# Nanobody mutations against a Lactobacillaceae tautomerase

The surface this nanobody covers is a patchwork of helices and loops on a tautomerase enzyme from Lactobacillaceae. It mixes nonpolar side chains, including several prolines, with charged residues and exposed backbone groups.

Target sequence: MPLMKIDMVKGQYSPDEIKNLMQVSFDVAKETLSLPDRDRFQIVTQHEDYELCLQDVGLGYDRTKKALFFTVLSTPRPMPAKKAFTKQLVAALSEKAGVRPEDVIITFATNHAEDWSFGMGRNHFINGDL

Starting nanobody (VHH): QVQLQESGGGLVQPGGSLRLSCAASGFTFSNHSMSWVRQAPGEGREWVSAITPSGKYQYYADSVKGRFTIARDNVKNTLYLLMDSLKSDDTAVYYCARARSGFLFEAGKDIWGQGTQVTVSS

In silico complex, binder last:
Amino acid sequence: MPLMKIDMVKGQYSPDEIKNLMQVSFDVAKETLSLPDRDRFQIVTQHEDYELCLQDVGLGYDRTKKALFFTVLSTPRPMPAKKAFTKQLVAALSEKAGVRPEDVIITFATNHAEDWSFGMGRNHFINGDL
Amino acid sequence: QVQLQESGGGLVQPGGSLRLSCAASGFTFSNHSMSWVRQAPGEGREWVSAITPSGKYQYYADSVKGRFTIARDNVKNTLYLLMDSLKSDDTAVYYCARARSGFLFEAGKDIWGQGTQVTVSS
């Protein structure tokens, strides 16, 4: 863990561009959230235009159809680490993927060690496997 | 065999300073984030600070921000906590830790030292 879900509009990114978005965002997560090797879980979901509504909470941002919604599901993380991830993700996506900062939306969802099974029907953090 | 050994604790007056060290062995230190965690008598563990493998990011709990500084020496495989402006509320056993993932201690196979006592006496 964590699990990173990336929601986007279908057809706005090619397969190679999507792979790049996944790699860039994972690299930021690995550094700022201090992930161990082989701890990469990402799911991209592409939506029809009418299935994704991403407004601006009145902040005056202009979303394009290339907007990306990141949900990071993890056990609790320190607030400073979440702030660093948020800042660095937007910077890295702009620099390495051409994504406008106004098109990046990020939320964290928190669960606990007991909520994870990585296979074999085991609760790996509880059973001492991890 | 992975081992962490803390040192540098002691008795200090309020407003004083201490430098804690943690010697690491048995793993590639520069590949892991490291944390300081403390436990006061009769209380649960409280995360204090964390540092990324390269040292590029340092994170602090609100209760210590501006007073404590985390640092690492990846050549000497040593983690540090520089503690300034100490208060009685900082009295605890301080542990250096390598968490399995990230900086929190909810995950199973965290590696801990034996701890070093810090006492701030008015």

All structures and binding effects here are computed predictions, not experimental measurements. Residues are numbered sequentially along each chain, without an antibody scheme. Each round mutates the current lead, initially the starting nanobody, whose binding loops are CDR1, CDR2 and CDR3.

## Round 1: G108I

G108 in CDR3 lightly brushes target F125 and L130. What happens when G108I adds a branched side chain?

Result: Predicted binding is greatly reduced, and the nanobody cannot be placed reliably. The loop may need glycine's small size or backbone freedom.

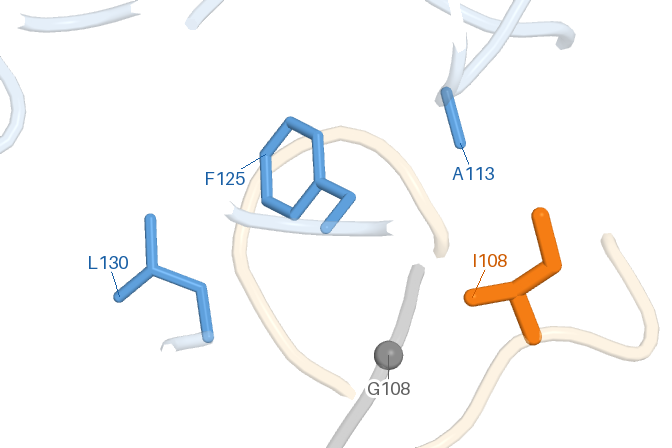
G108I overlaid on the earlier pose, with the old residue gray, the new orange, and target A113, F125 and L130 blue. Each close-up shows one of several predicted models, with close polar atoms joined by dashes; the text counts only contacts that most of the models share.

## Round 2: G102Y

The backbone of CDR3's G102 hydrogen-bonds to that of target S34. How does G102Y fare?

Result: It is expected to hurt badly, and no dependable binding geometry emerges. An aromatic ring probably crowds a spot where the backbones approach closely.

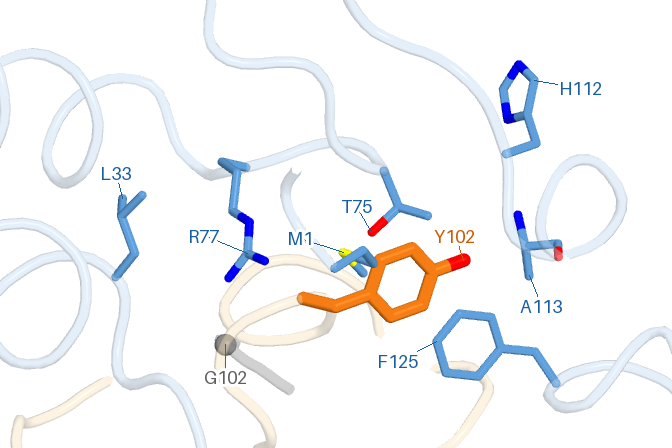
G102Y overlaid on the earlier pose, near target M1, L33, T75, R77 and F125.

## Round 3: Y59M+K109W

Y59 in CDR2 hydrogen-bonds to the target's T32 backbone and rests against its P80, A81 and A84. K109 in CDR3 contacts target G128 and L130, bonding to both backbones. What does Y59M+K109W do?

Result: The pair is far inferior by the score, with uncertain placement. Both mutations remove a hydrogen-bonding tip, so either could be responsible.

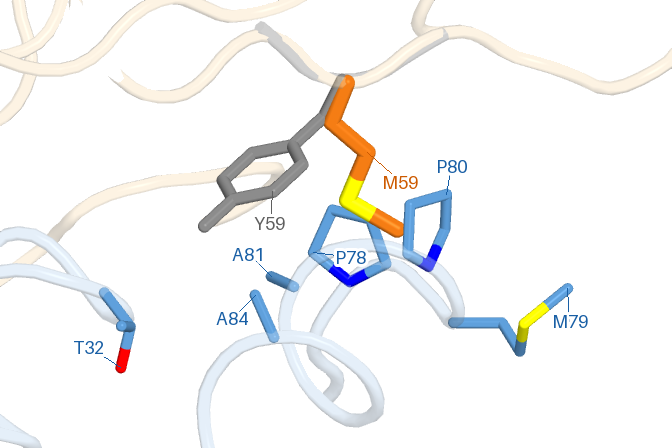
Y59M overlaid on the earlier pose, near target T32, P80, A81 and A84.

## Round 4: T52N+Y59S

In CDR2, T52 grazes target E31 and S34, while Y59 links target T32 to the helix bearing A81. What follows from T52N+Y59S?

Result: Predicted binding falls steeply, leaving no trustworthy contacts to inspect. Serine is probably too short to replace tyrosine, though T52N may contribute.

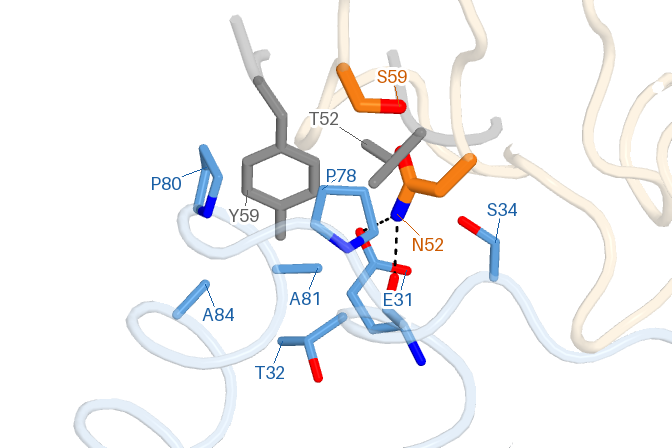
T52N+Y59S with target E31, T32, S34, P80, A81 and A84.

## Round 5: K109R

The nanobody's K109 lies along target G128 and L130, its amine bonding to the G128 backbone. How does K109R, also positively charged, compare?

Result: Arginine is predicted to diminish binding, and the bound arrangement is unclear. Its broader guanidinium group may fit poorly where the amine sits.

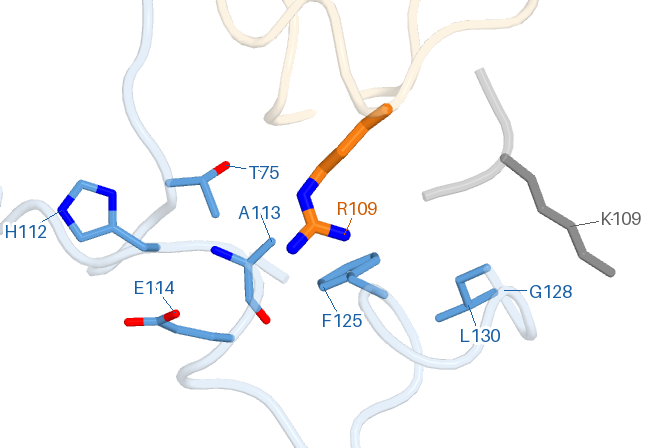
K109R overlaid on the earlier pose, near target H112, F125, G128 and L130.

## Round 6: G102N+L104T

In CDR3, G102 bonds to the target's S34 backbone, and L104 leans on its P76, R77 and P78. What is the effect of G102N+L104T?

Result: Predicted binding is sharply reduced, with no reliable orientation. Crowding at nanobody position 102 and lost nonpolar contact at 104 are both plausible, but cannot be separated.

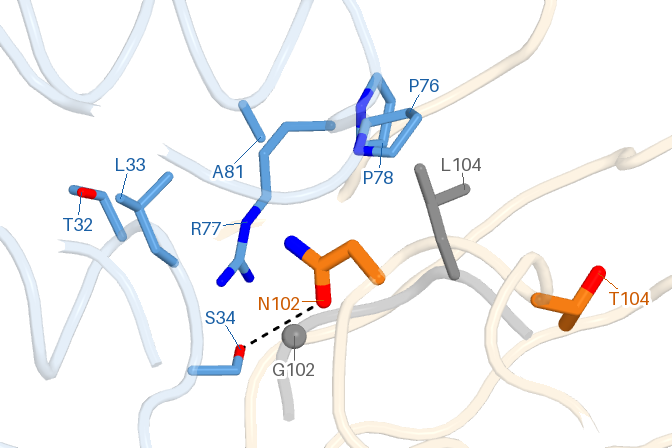
G102N+L104T with target L33, S34, P76, R77 and P78.

## Round 7: Y59F

The nanobody's Y59 bonds to the target's T32 backbone and touches its P80, A81 and A84. What happens when Y59F keeps the ring and removes the hydroxyl?

Result: The mutation is expected to hurt greatly, and the modelled complex becomes doubtful. This suggests that the hydroxyl's hydrogen bond matters, one that methionine and the much shorter serine are also unlikely to reproduce.

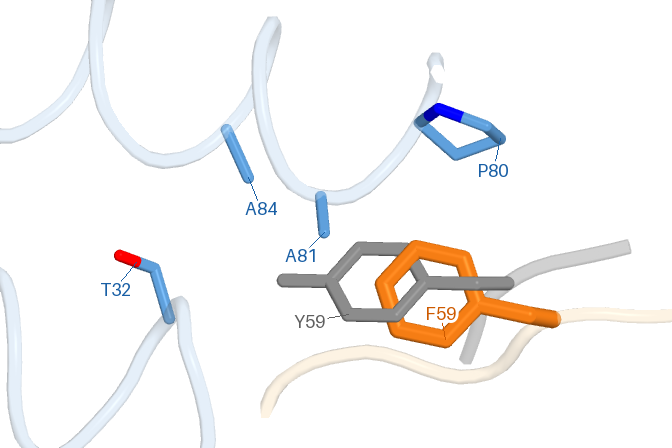
Y59F with target T32, P80, A81 and A84.

## Round 8: S33L+G102D

S33 in CDR1 and G102 in CDR3 both hydrogen-bond to target S34. How does S33L+G102D rank?

Result: By the score it is far inferior, and its position on the target is unresolved. Leucine removes a hydroxyl, while aspartate adds bulk and charge to a seemingly tight space; either could explain the loss.

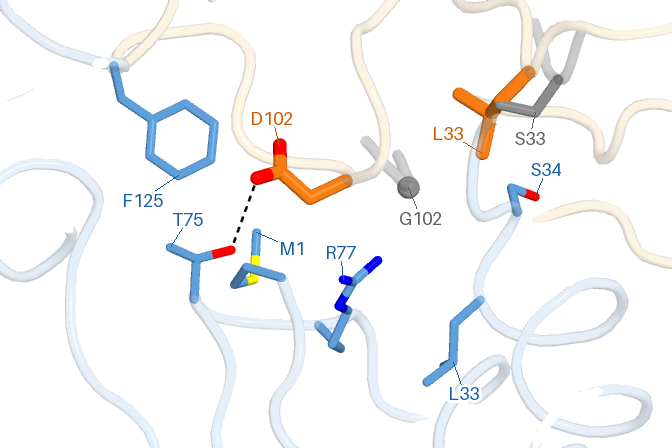
S33L+G102D with target M1, L33, S34, T75 and R77.

## Round 9: T52R

The nanobody's T52 makes only glancing contact with target E31 and S34. What does the long, positive side chain of T52R bring?

Result: Predicted binding drops heavily, without a credible bound structure. Arginine may be too large here, despite the nearby negative charge. The starting nanobody remains the current lead.

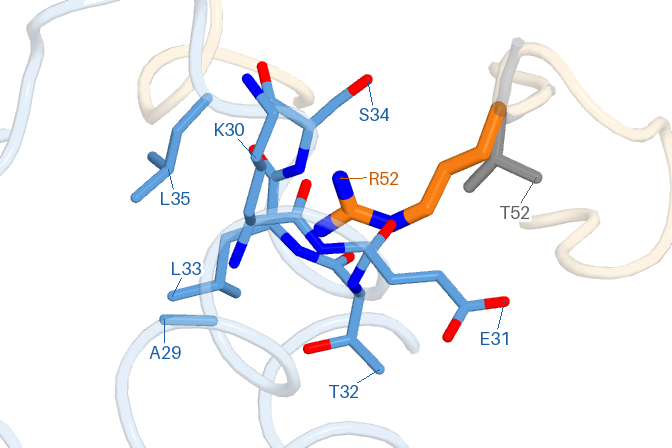
T52R overlaid on the earlier pose, near target K30, E31, T32 and S34.

## Round 10: S101P+A107E

In CDR3, S101 skims target M1, P36, D39 and R77, and A107 touches target F125. What comes of S101P+A107E?

Result: Predicted binding is improved, and both mutations enter the current lead. P101 settles against target P36, E107 has no consistent partner, and the nanobody's R100 gains a hydrogen bond to the target's L130 backbone. Proline may stiffen the loop in a useful shape, but neither mutation is tested alone.

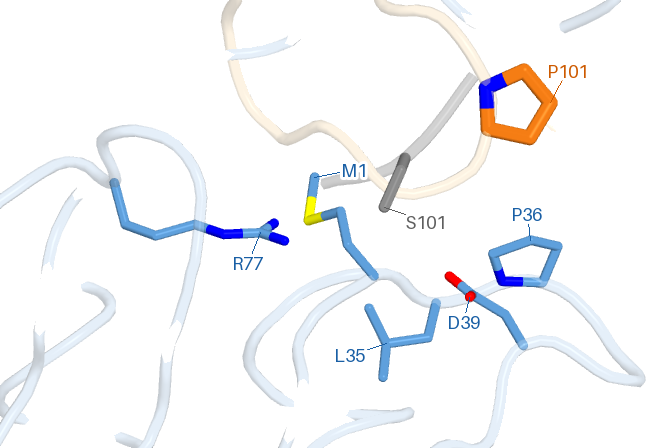
S101P with target M1, L35, P36, D39 and R77.

## Round 11: P53S+Y59V

In CDR2, P53 sits against target S34, and Y59 still engages target T32, P80, A81 and A84. How does P53S+Y59V compare?

Result: The pair is predicted to diminish binding severely, and cannot be positioned with confidence. Losing the tyrosine hydroxyl is a likely cause, given round 7; the share of P53S is unknown.

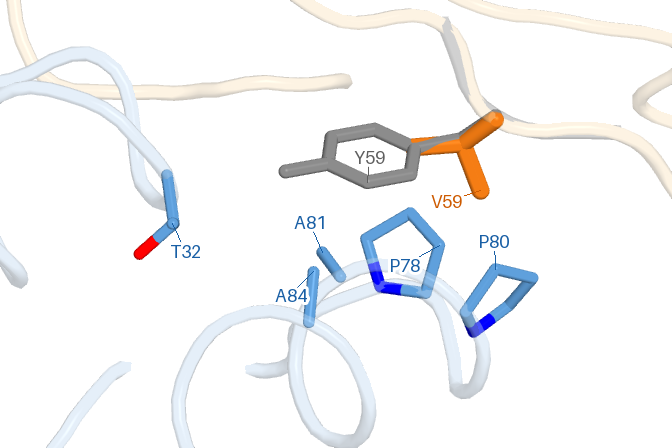
Y59V overlaid on the earlier pose, near target T32, P80, A81 and A84.

## Round 12: K56N+G102V

K56 in CDR2 now only just reaches target E31, while the nanobody's G102 backbone bonds to target S34 and R77. What does K56N+G102V do?

Result: Predicted binding is much reduced, and the interface is ill defined. Crowding by valine would fit the other G102 variants, although K56N also removes a charge near target E31.

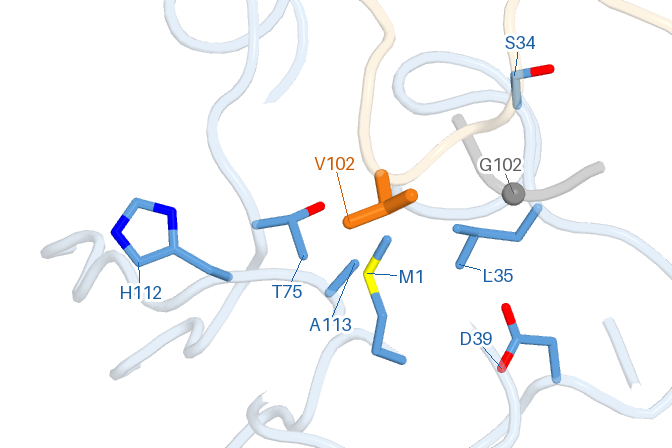
G102V overlaid on the earlier pose, near target M1, S34, L35, D39 and T75.

## Round 13: P53K

The nanobody's rigid P53 rests on target S34. What happens when P53K substitutes a flexible, charged residue?

Result: It is predicted to boost binding greatly and joins the current lead. K53 bonds through its backbone to target S34 and through its side chain to the target's L35 backbone. Neighboring T52 gains contact with target S34, which loses its backbone bond to nanobody G102 and its contact with nanobody L104. The nanobody's P101 also leaves target P36. Lysine supplies hydrogen-bond donors that proline lacks, probably outweighing these losses.

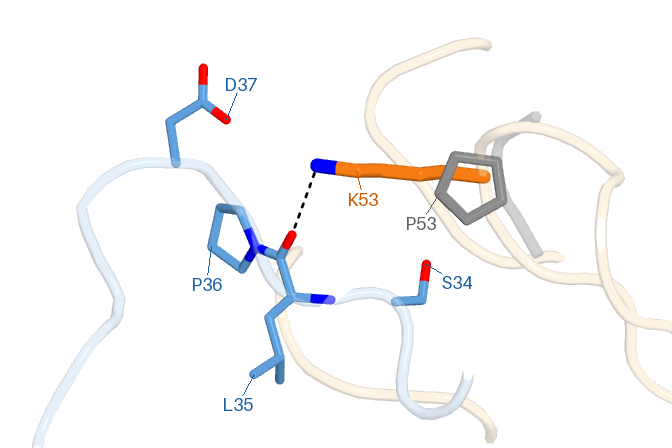
P53K with target S34, L35, P36 and D37.

## Round 14: R100N+L104F

In CDR3, R100 lies against target F125 and bonds to the backbones of target F125 and L130, while L104 touches target L33 and P78. How does R100N+L104F fare?

Result: The pair is expected to hurt and is not kept. N100 has no lasting contact, and the nanobody's S33 loses its bond to target S34. F104 keeps leucine's partners and adds target S34, while nanobody P101 regains target P36. Losing arginine's reach may outweigh these gains, though neither mutation is isolated.

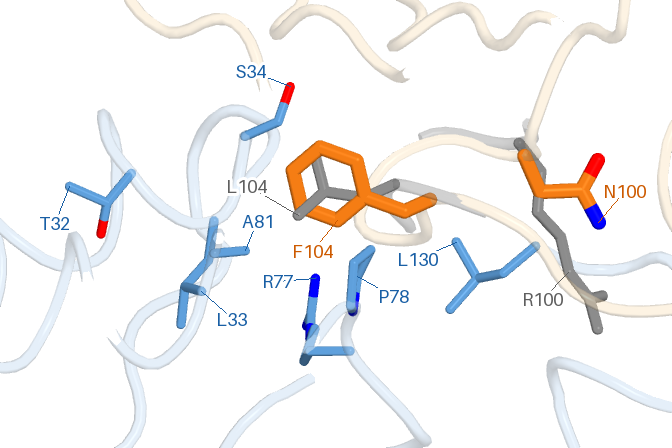
R100N+L104F with target L33, S34, P78 and L130.

## Round 15: Y57K

Y57 in CDR2 lies across target E31, T32 and Q88. What is the effect of Y57K?

Result: This variant is far inferior by the score. K57 touches target E31 and hydrogen-bonds to target Q88, and nanobody P101 regains target P36, but the contact with target T32 disappears. A broad ring probably covers this helical surface better than a thin chain.

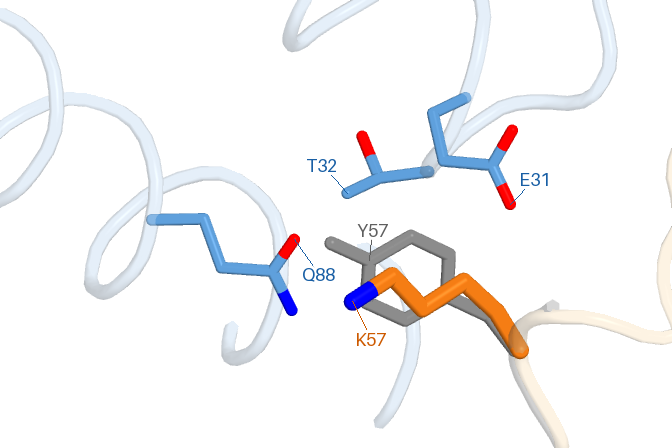
Y57K with target E31, T32 and Q88.

## Round 16: F103L

F103 in CDR3, initially beside target L33, S34, P78 and A81, now nestles among target M1, T75, A113 and F125. How does F103L compare?

Result: Predicted binding is strongly reduced. L103 keeps those partners except target A113, and neighboring L104 loses target L33. Leucine likely underfills a pocket suited to an aromatic ring.

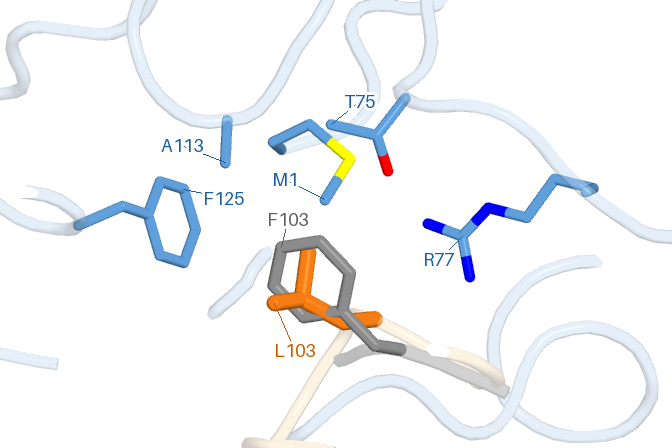
F103L with target M1, T75, R77, A113 and F125.

## Round 17: K109F

In the current lead, K109 merely brushes target I126. What follows when K109F trades its charge for a ring?

Result: The mutation is expected to help and is kept. F109 has no persistent target contact, so direct interactions do not explain the gain. Elsewhere, nanobody F105 gains contact with target P76 and P78, nanobody E107 bonds to target H112, and nanobody S33 loses its bond to target S34. CDR3 may be settling differently. The earlier arginine and tryptophan variants replace a lysine still bonded to the target, which may explain the contrast.

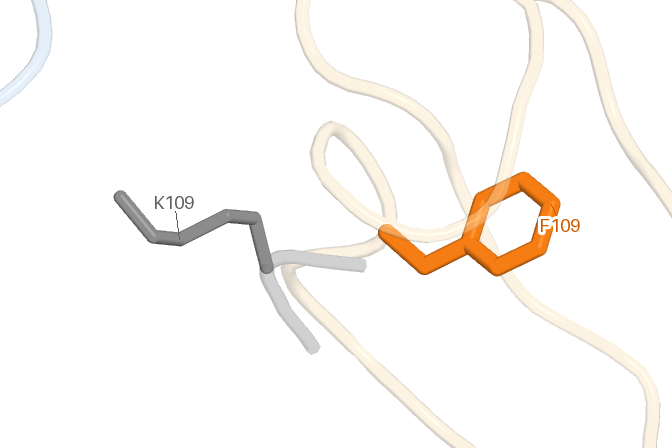
K109F with the old binder overlaid on the new pose and no target residue close enough to draw.

## What this target wants from a binder

The best design overall carries P53K+S101P+A107E+K109F. It is far superior to the start by the score, with a confidently predicted interface.

Final sequence: QVQLQESGGGLVQPGGSLRLSCAASGFTFSNHSMSWVRQAPGEGREWVSAITKSGKYQYYADSVKGRFTIARDNVKNTLYLLMDSLKSDDTAVYYCARARPGFLFEEGFDIWGQGTQVTVSS

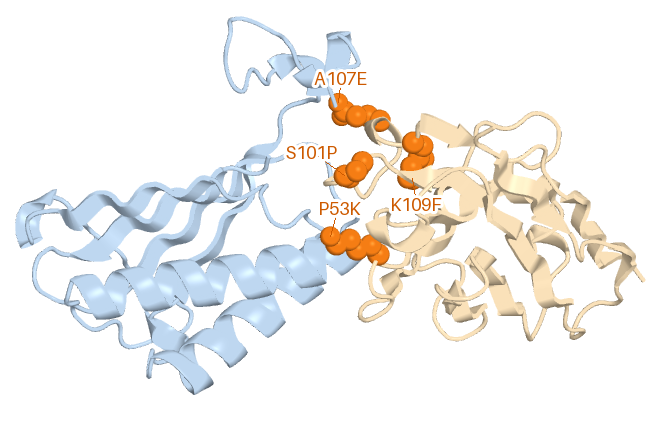
The final complex, with the target pale blue, the nanobody pale orange and the side chains of P53K+S101P+A107E+K109F as orange spheres.

In CDR2, the predictions favor hydrogen bonds to the target's backbone alongside aromatic coverage. Lysine at 53 engages target S34 and L35, tyrosine at 57 covers target E31, T32 and Q88, and tyrosine at 59 offers its hydroxyl to target T32. Framework W47 adds contact with target P78 and P80, though it goes untested.

In CDR3, they favor glycine at 102 and 108, and phenylalanine at 103 among target M1, T75, A113 and F125. Phenylalanine is preferred at 109 in a design where lysine there has little contact. Support is less direct for R100 bonding to the target's F125 backbone, P101 against target P36, nonpolar L104 and F105 around target P78, and E107 bonding to target H112 and A113.

The predictions argue against enlarging either glycine, placing arginine at nanobody position 52, giving up the ring at 57 or 103, or removing the hydroxyl at 59.